# Designing a minibinder against AbiGII

The target is the abortive infection protein AbiGII from Streptococcus suis.

Target sequence: MFFYSSVQVNPRILNWGSLHIVYKAIFDEDNFPIIAYTIETILAEKLQTIYSRNFLNSRSKDFYDVYILSKLKKEDIDFIQLKNACQRTFTYRETELDFAKIIELLERFKSDPTQNQQWQNYSKKYSYTKGISLADVLDEMIRLITVLISINSD

Starting binder sequence: MEYEAGNYRLEVIPTFGPDDDSDDDDDIVTLYFFPADDPNEVFVVEVPAEDYEEVFDRVIRFLERIA

All structures and outcomes here are computed predictions, not measurements.

## The acidic loop and the helix

The first mutation is D19Y. In the starting design, our initial template, loop residue Asp19 holds target Arg59 through a salt bridge and a backbone hydrogen bond. The variant's predicted grip neither tightens nor loosens. Tyr19 rests against Arg59, the pose shifts, and binder Asp20 pairs with target Arg53, perhaps compensating for the lost bridge. Asp19 stays.

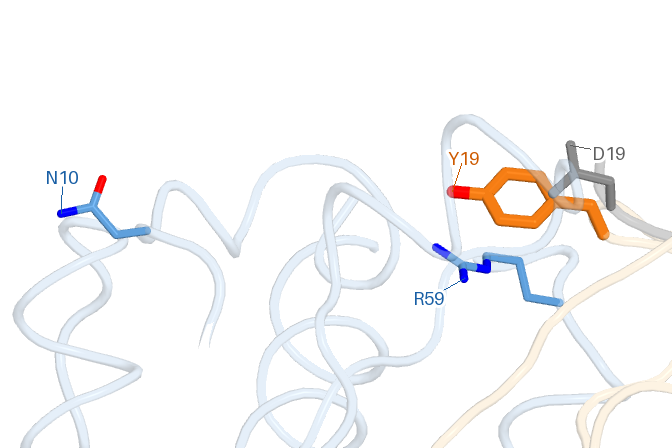
D19Y near target Asn10 and Arg59, with the old side chain gray, the new one orange and target residues blue. Dashes in these pictures mark polar contacts in a single prediction; only those that persist from model to model count as bonds in the text.

E54T changes a helix glutamate with no steady target contact. By the model's reckoning, the variant binds about as well as the template. Thr54 finds no partner either, which may explain the tie, although the pose shifts and binder Val45 leaves target Phe32. Glu54 stays.

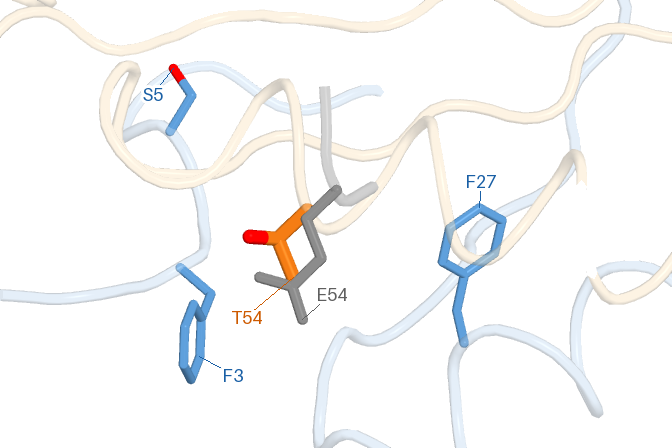
E54T with target Phe3, Ser5 and Phe27.

Next door, V55T replaces a valine lying against target Phe32. The prediction is affinity-enhancing, and this variant becomes the template. Thr55 keeps that contact, while binder Glu41 and Arg58 gain salt bridges to target Lys24 and Asp28. Binder Phe62 trades target Tyr23 for Phe27, and binder Val45 leaves target Ile34. The benefit may be indirect, since the new hydroxyl has no evident target partner.

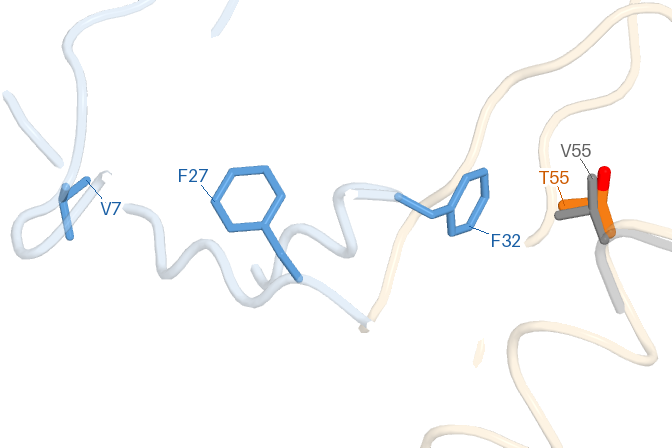
V55T with target Val7, Phe27 and Phe32.

## The face of the sheet

Y32Q alters the binder's third strand, where Tyr32 sits against target Ile42, Asp65 and Leu69 and hydrogen-bonds to Asp65. Next to the template, the variant is predicted to bind far worse, and it is dropped. It cannot be placed reliably, so its contacts are unknown. Glutamine can hydrogen-bond, but probably cannot replace the ring's broad packing surface.

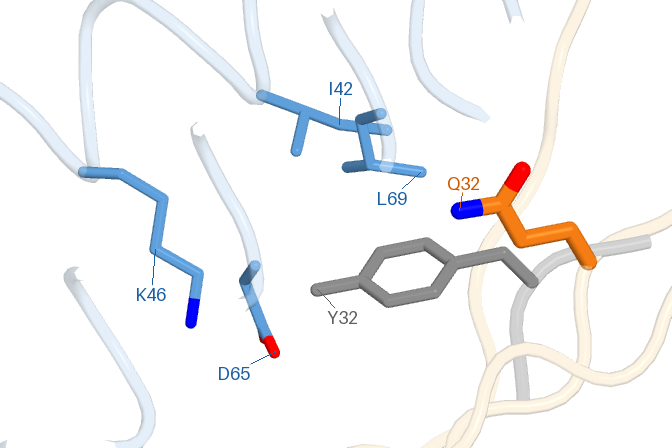
Y32Q laid onto the template's pose, with target Ile42, Lys46, Asp65 and Leu69.

Y32I swaps the same tyrosine for a branched hydrocarbon. It is likely a large setback, so Tyr32 stays. Ile32 reaches only target Leu69, the pose shifts, and binder Glu11 loses its salt bridge to target Lys73. Together, the two variants suggest that this site needs both the ring and the hydroxyl it presents to target Asp65.

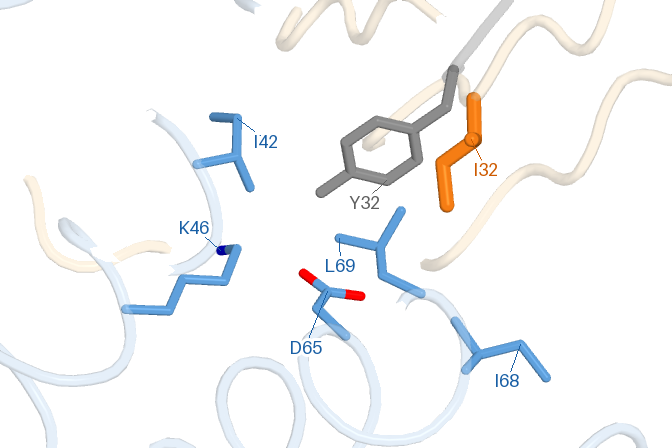
Y32I with target Ile42, Lys46, Asp65, Ile68 and Leu69.

F34M/A36E/E41L/V59A spans sheet, loop and helix. Binder Phe34 touches target Ile39, Leu69 and Lys73, Ala36 has no steady partner, Glu41 pairs with target Lys24, and Val59 meets target Ile34. The modelled grip tightens, and all four mutations enter the template.

Met34 keeps only Lys73, Glu36 remains free, Leu41 grazes target Ala36, Tyr37 and Lys73, and Ala59 meets target Phe32. The binder's loop gains hydrogen bonds: from the Pro39 backbone to target Lys73, and from Asn40 to the backbone of target Ile39 and to Glu40. These may outweigh the salt bridges lost at binder positions 11, 41 and 58, but no single mutation can take the credit.

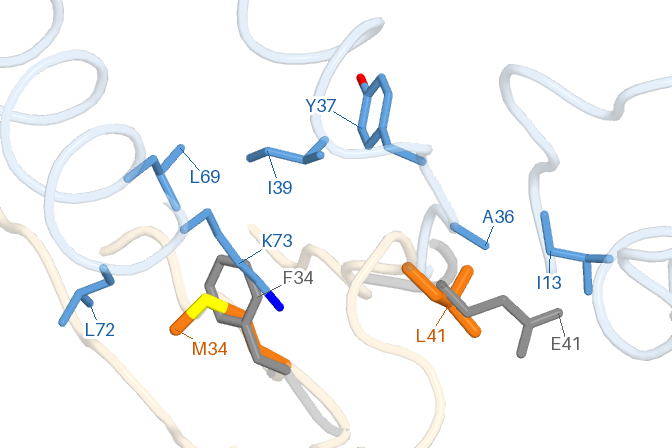
E41L and F34M with target Ala36, Tyr37, Ile39, Leu69 and Lys73.

## Around the rim

N40R replaces that loop asparagine, bonded to target Ile39 and Glu40. The model rates the variant about as good a binder as the template. Arg40 keeps the backbone bond, lies against both residues and forms a salt bridge with Glu40. Once desolvation and lost flexibility are paid for, that bridge may be worth no more than the original hydrogen bond. Asn40 stays.

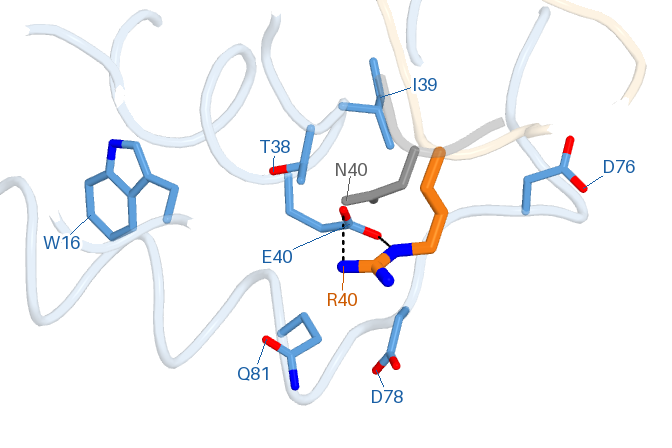
N40R with target Thr38, Ile39, Glu40 and Asp76.

I66V shortens a residue at the end of the helix that has no steady contact. The computed verdict is affinity-neutral, so Ile66 stays. Val66 touches target Trp16 and Leu19 and makes a backbone hydrogen bond with Gly17. These added contacts do not explain the tie.

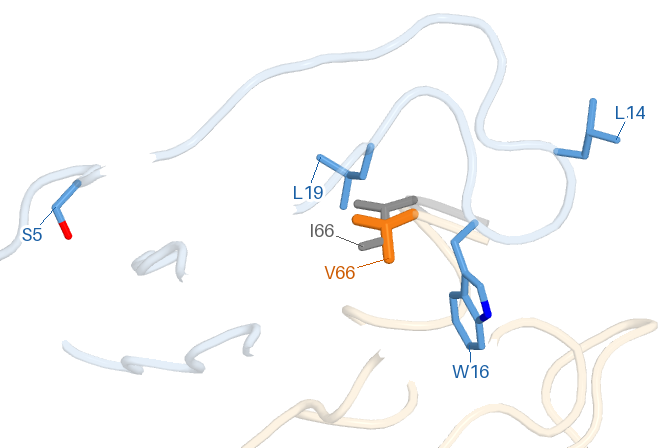
I66V with target Ser5, Leu14, Trp16 and Leu19.

Next comes Y3V/F16Y/M34F/R58E. Binder Tyr3 has no steady partner, while Phe16 lies against target Tyr126 and Tyr128 and makes backbone hydrogen bonds to Tyr122 and Tyr128. Binder Met34 touches target Lys73, and Arg58 bonds to the backbone of target Glu29 and Asp30 while touching Phe32. Compared with the template, the variant is expected to bind worse, and it is discarded.

Val3 stays free and Tyr16 keeps the old contacts. Phe34 regains target Ile39 and Leu69, but the hydrogen bonds from binder Pro39 and Asn40 disappear. Glu58 loses arginine's bonds and brings negative charge near target Asp30. Either the repulsion or the lost bonds could be responsible.

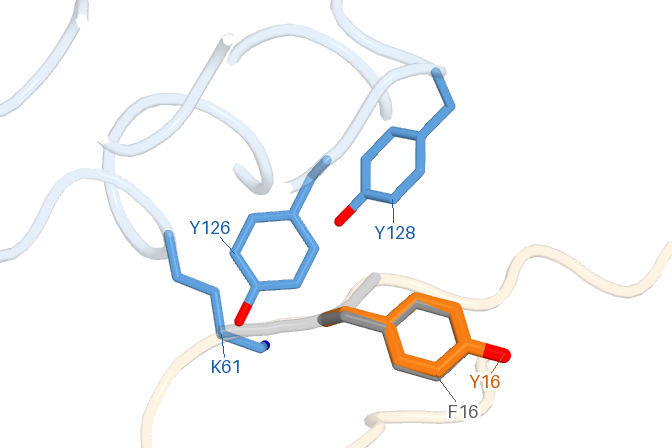
F16Y with target Lys61, Tyr126 and Tyr128.

## The target's Lys61 region and the binder's helix

T30K replaces a third-strand threonine that hydrogen-bonds to target Lys61. It is likely a major setback, and Thr30 stays. Lys30 forms a salt bridge with target Asp65 but sits close to target Lys46, and binder Asp20 loses its bridges to target Arg53 and Arg59. A long cation probably fits poorly among these lysines, even with an acid available.

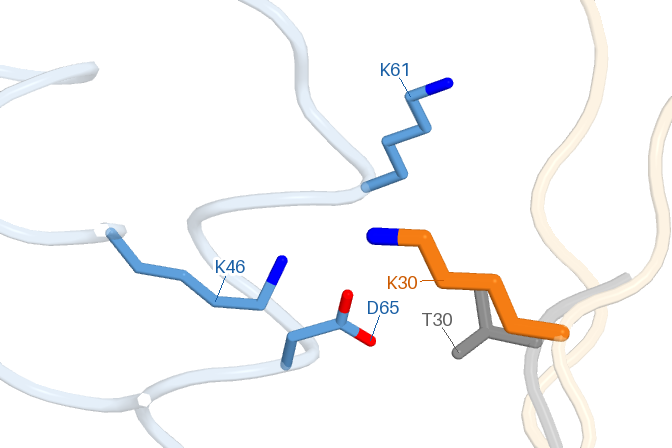
T30K with target Lys46, Lys61 and Asp65.

I28V trims an isoleucine resting on target Lys61. The predicted grip is essentially unchanged. Val28 only brushes the lysine, suggesting that the extra carbon contributes little. The template keeps Ile28.

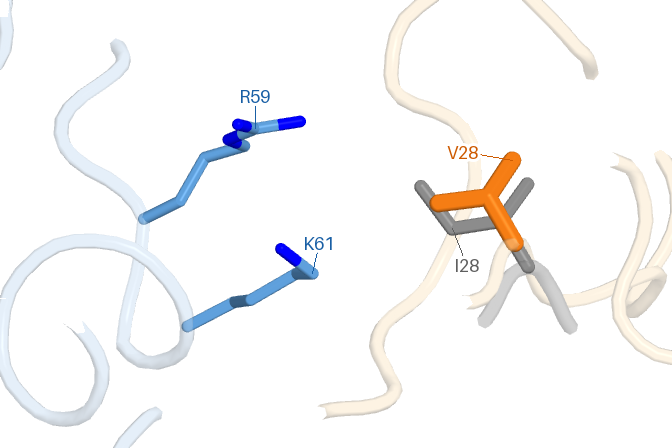
I28V with target Arg59 and Lys61.

E53D shortens a helix glutamate with no lasting target contact. By the model's reckoning, the variant matches the template, and it is not adopted. Asp53 keeps the charge and likewise has no partner, which probably explains the result. Binder Arg58 swaps its bond to target Glu29 for packing against Asp30.

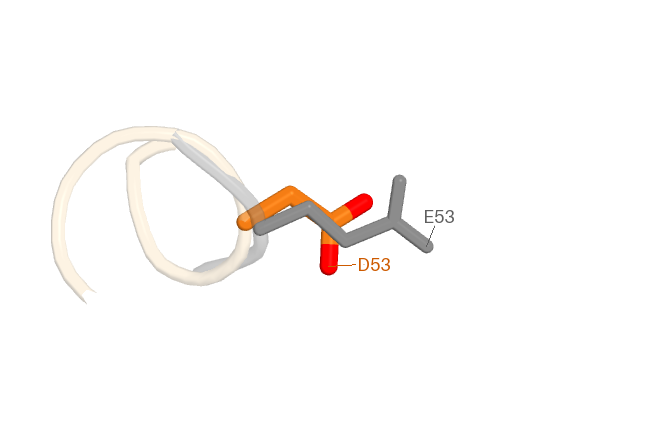
E53D, with no target residue close enough to draw.

## The tyrosine patch and the paired strands

F16K removes the second-strand ring that lies against target Tyr126 and Tyr128. The prediction is strongly affinity-reducing, so Phe16 stays. Lys16 retains the backbone bonds and the Tyr126 contact but no longer packs against Tyr128. Elsewhere, binder Ile28 leaves target Lys61, and binder Arg58 and Arg65 release target Glu29. The aromatic patch seems to prefer an uncharged partner.

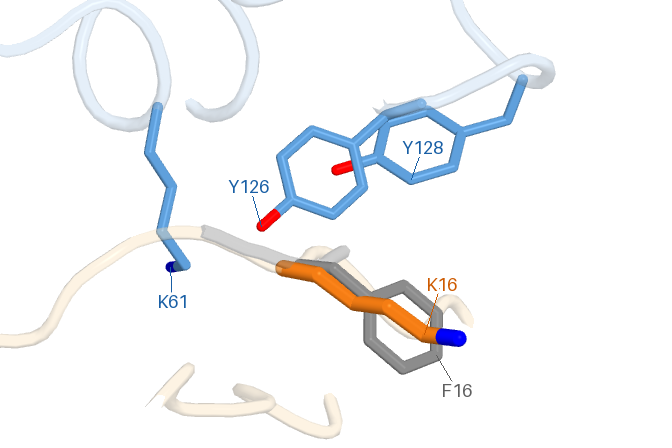
F16K with target Lys61, Tyr126 and Tyr128.

M34W/N40H/V42L/V44F enlarges four side chains. Binder Met34 touches target Lys73, and Asn40 bonds to target Ile39 and Glu40. On the binder's fourth strand, Val42 pairs backbones with target Tyr37 and touches Ile39 and Ile42, while Val44 pairs with target Ile35 and touches Tyr37. Against the template, modelled binding is far worse, and the variant is dropped.

The pose shifts. Trp34 touches target Ile39 and Lys73, and Leu42 keeps valine's contacts. However, His40 loses its hydrogen bonds, and Phe44 meets target Ile42 but loses the bond to Ile35. Added bulk may fray the strand pairing at both ends, though no mutation is tested alone.

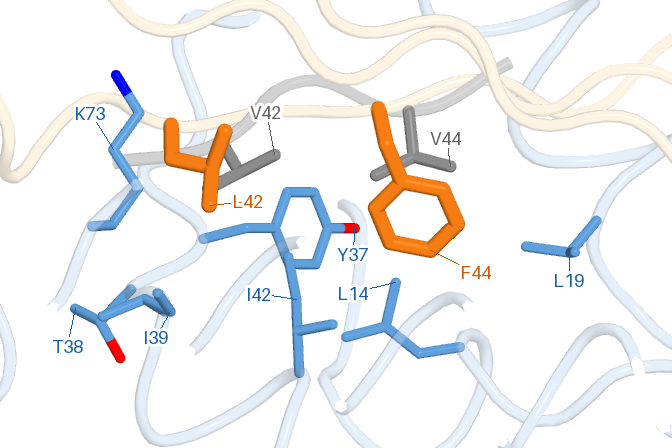
V42L and V44F with target Tyr37, Thr38, Ile39 and Ile42.

F16M/V42Y/F43L/V45F revisits binder Phe16 on the tyrosine patch and Val42 on the paired strand. It also changes Phe43, which touches target Ile34 and Ala36, and Val45, which touches target Phe32. The combination is likely a wash, and the template stands.

Met16 preserves the ring's contacts, and Tyr42 keeps its backbone bond while adding packing against target Tyr37 and Lys73. Leu43 retains only Ala36, and Phe45 has no steady partner. In the shifted pose, binder Glu11 gains a salt bridge while Asp20 loses its own, so gains and losses plausibly cancel.

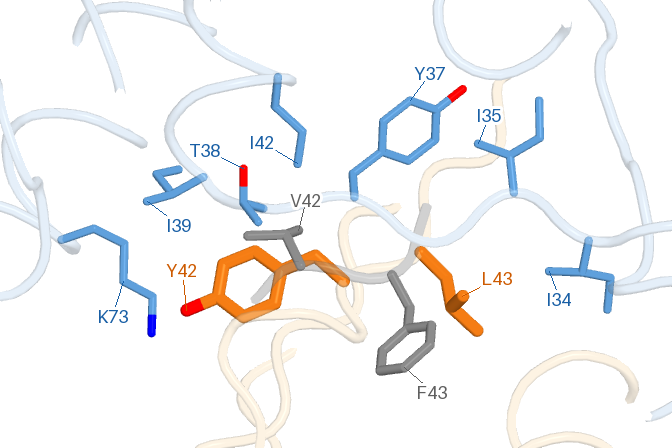
V42Y and F43L with target Ile34, Tyr37, Ile39, Ile42 and Lys73.

D20E/Y32L/V44A/R65V changes both the middle and the edges of the interface. Binder Asp20 pairs with target Arg53 and Arg59, Tyr32 engages target Asp65 and Leu69, Val44 holds target Ile35 and Tyr37, and Arg65 pairs with target Glu29. The computed grip loosens sharply, and the variant is discarded. No dependable pose emerges to explain why. Losing Tyr32 is a reasonable suspect given its other substitutions, but the accompanying mutations may contribute.

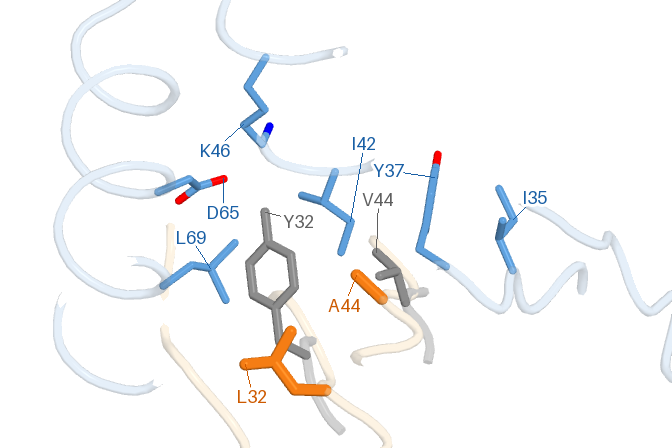
V44A and Y32L laid onto the template's pose, with target Ile35, Tyr37, Asp65 and Leu69.

## The whole interface

The best design carries F34M/A36E/E41L/V55T/V59A and is predicted to bind far better than the start, with a confidently modelled interface.

Final sequence: MEYEAGNYRLEVIPTFGPDDDSDDDDDIVTLYFMPEDDPNLVFVVEVPAEDYEETFDRAIRFLERIA

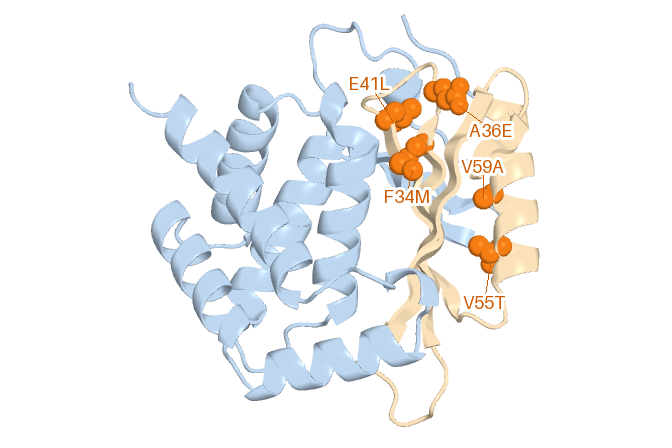
The final complex, with the target pale blue, the binder pale orange and side chains that differ from the start as orange spheres.

The predictions favor tyrosine at binder position 32, against target Asp65 and Leu69, and a small, neutral hydrogen-bonding residue at 30, beside target Lys61. At 16 they favor a hydrophobic side chain on the target's tyrosines: phenylalanine, or possibly methionine. They also favor intact backbone pairing from binder positions 40, 42 and 44 to target Ile39, Tyr37 and Ile35, with asparagine or arginine at 40 and valine at 44. On the binder's helix, Thr55 is preferred to valine, and Arg58 appears to suit the target's acidic Glu29 and Asp30.

The models argue against lysine at binder position 16 or 30 and against giving up Tyr32. Less certainly, because those mutations come in groups, they disfavor an acid at 58 and a bulky ring at 44.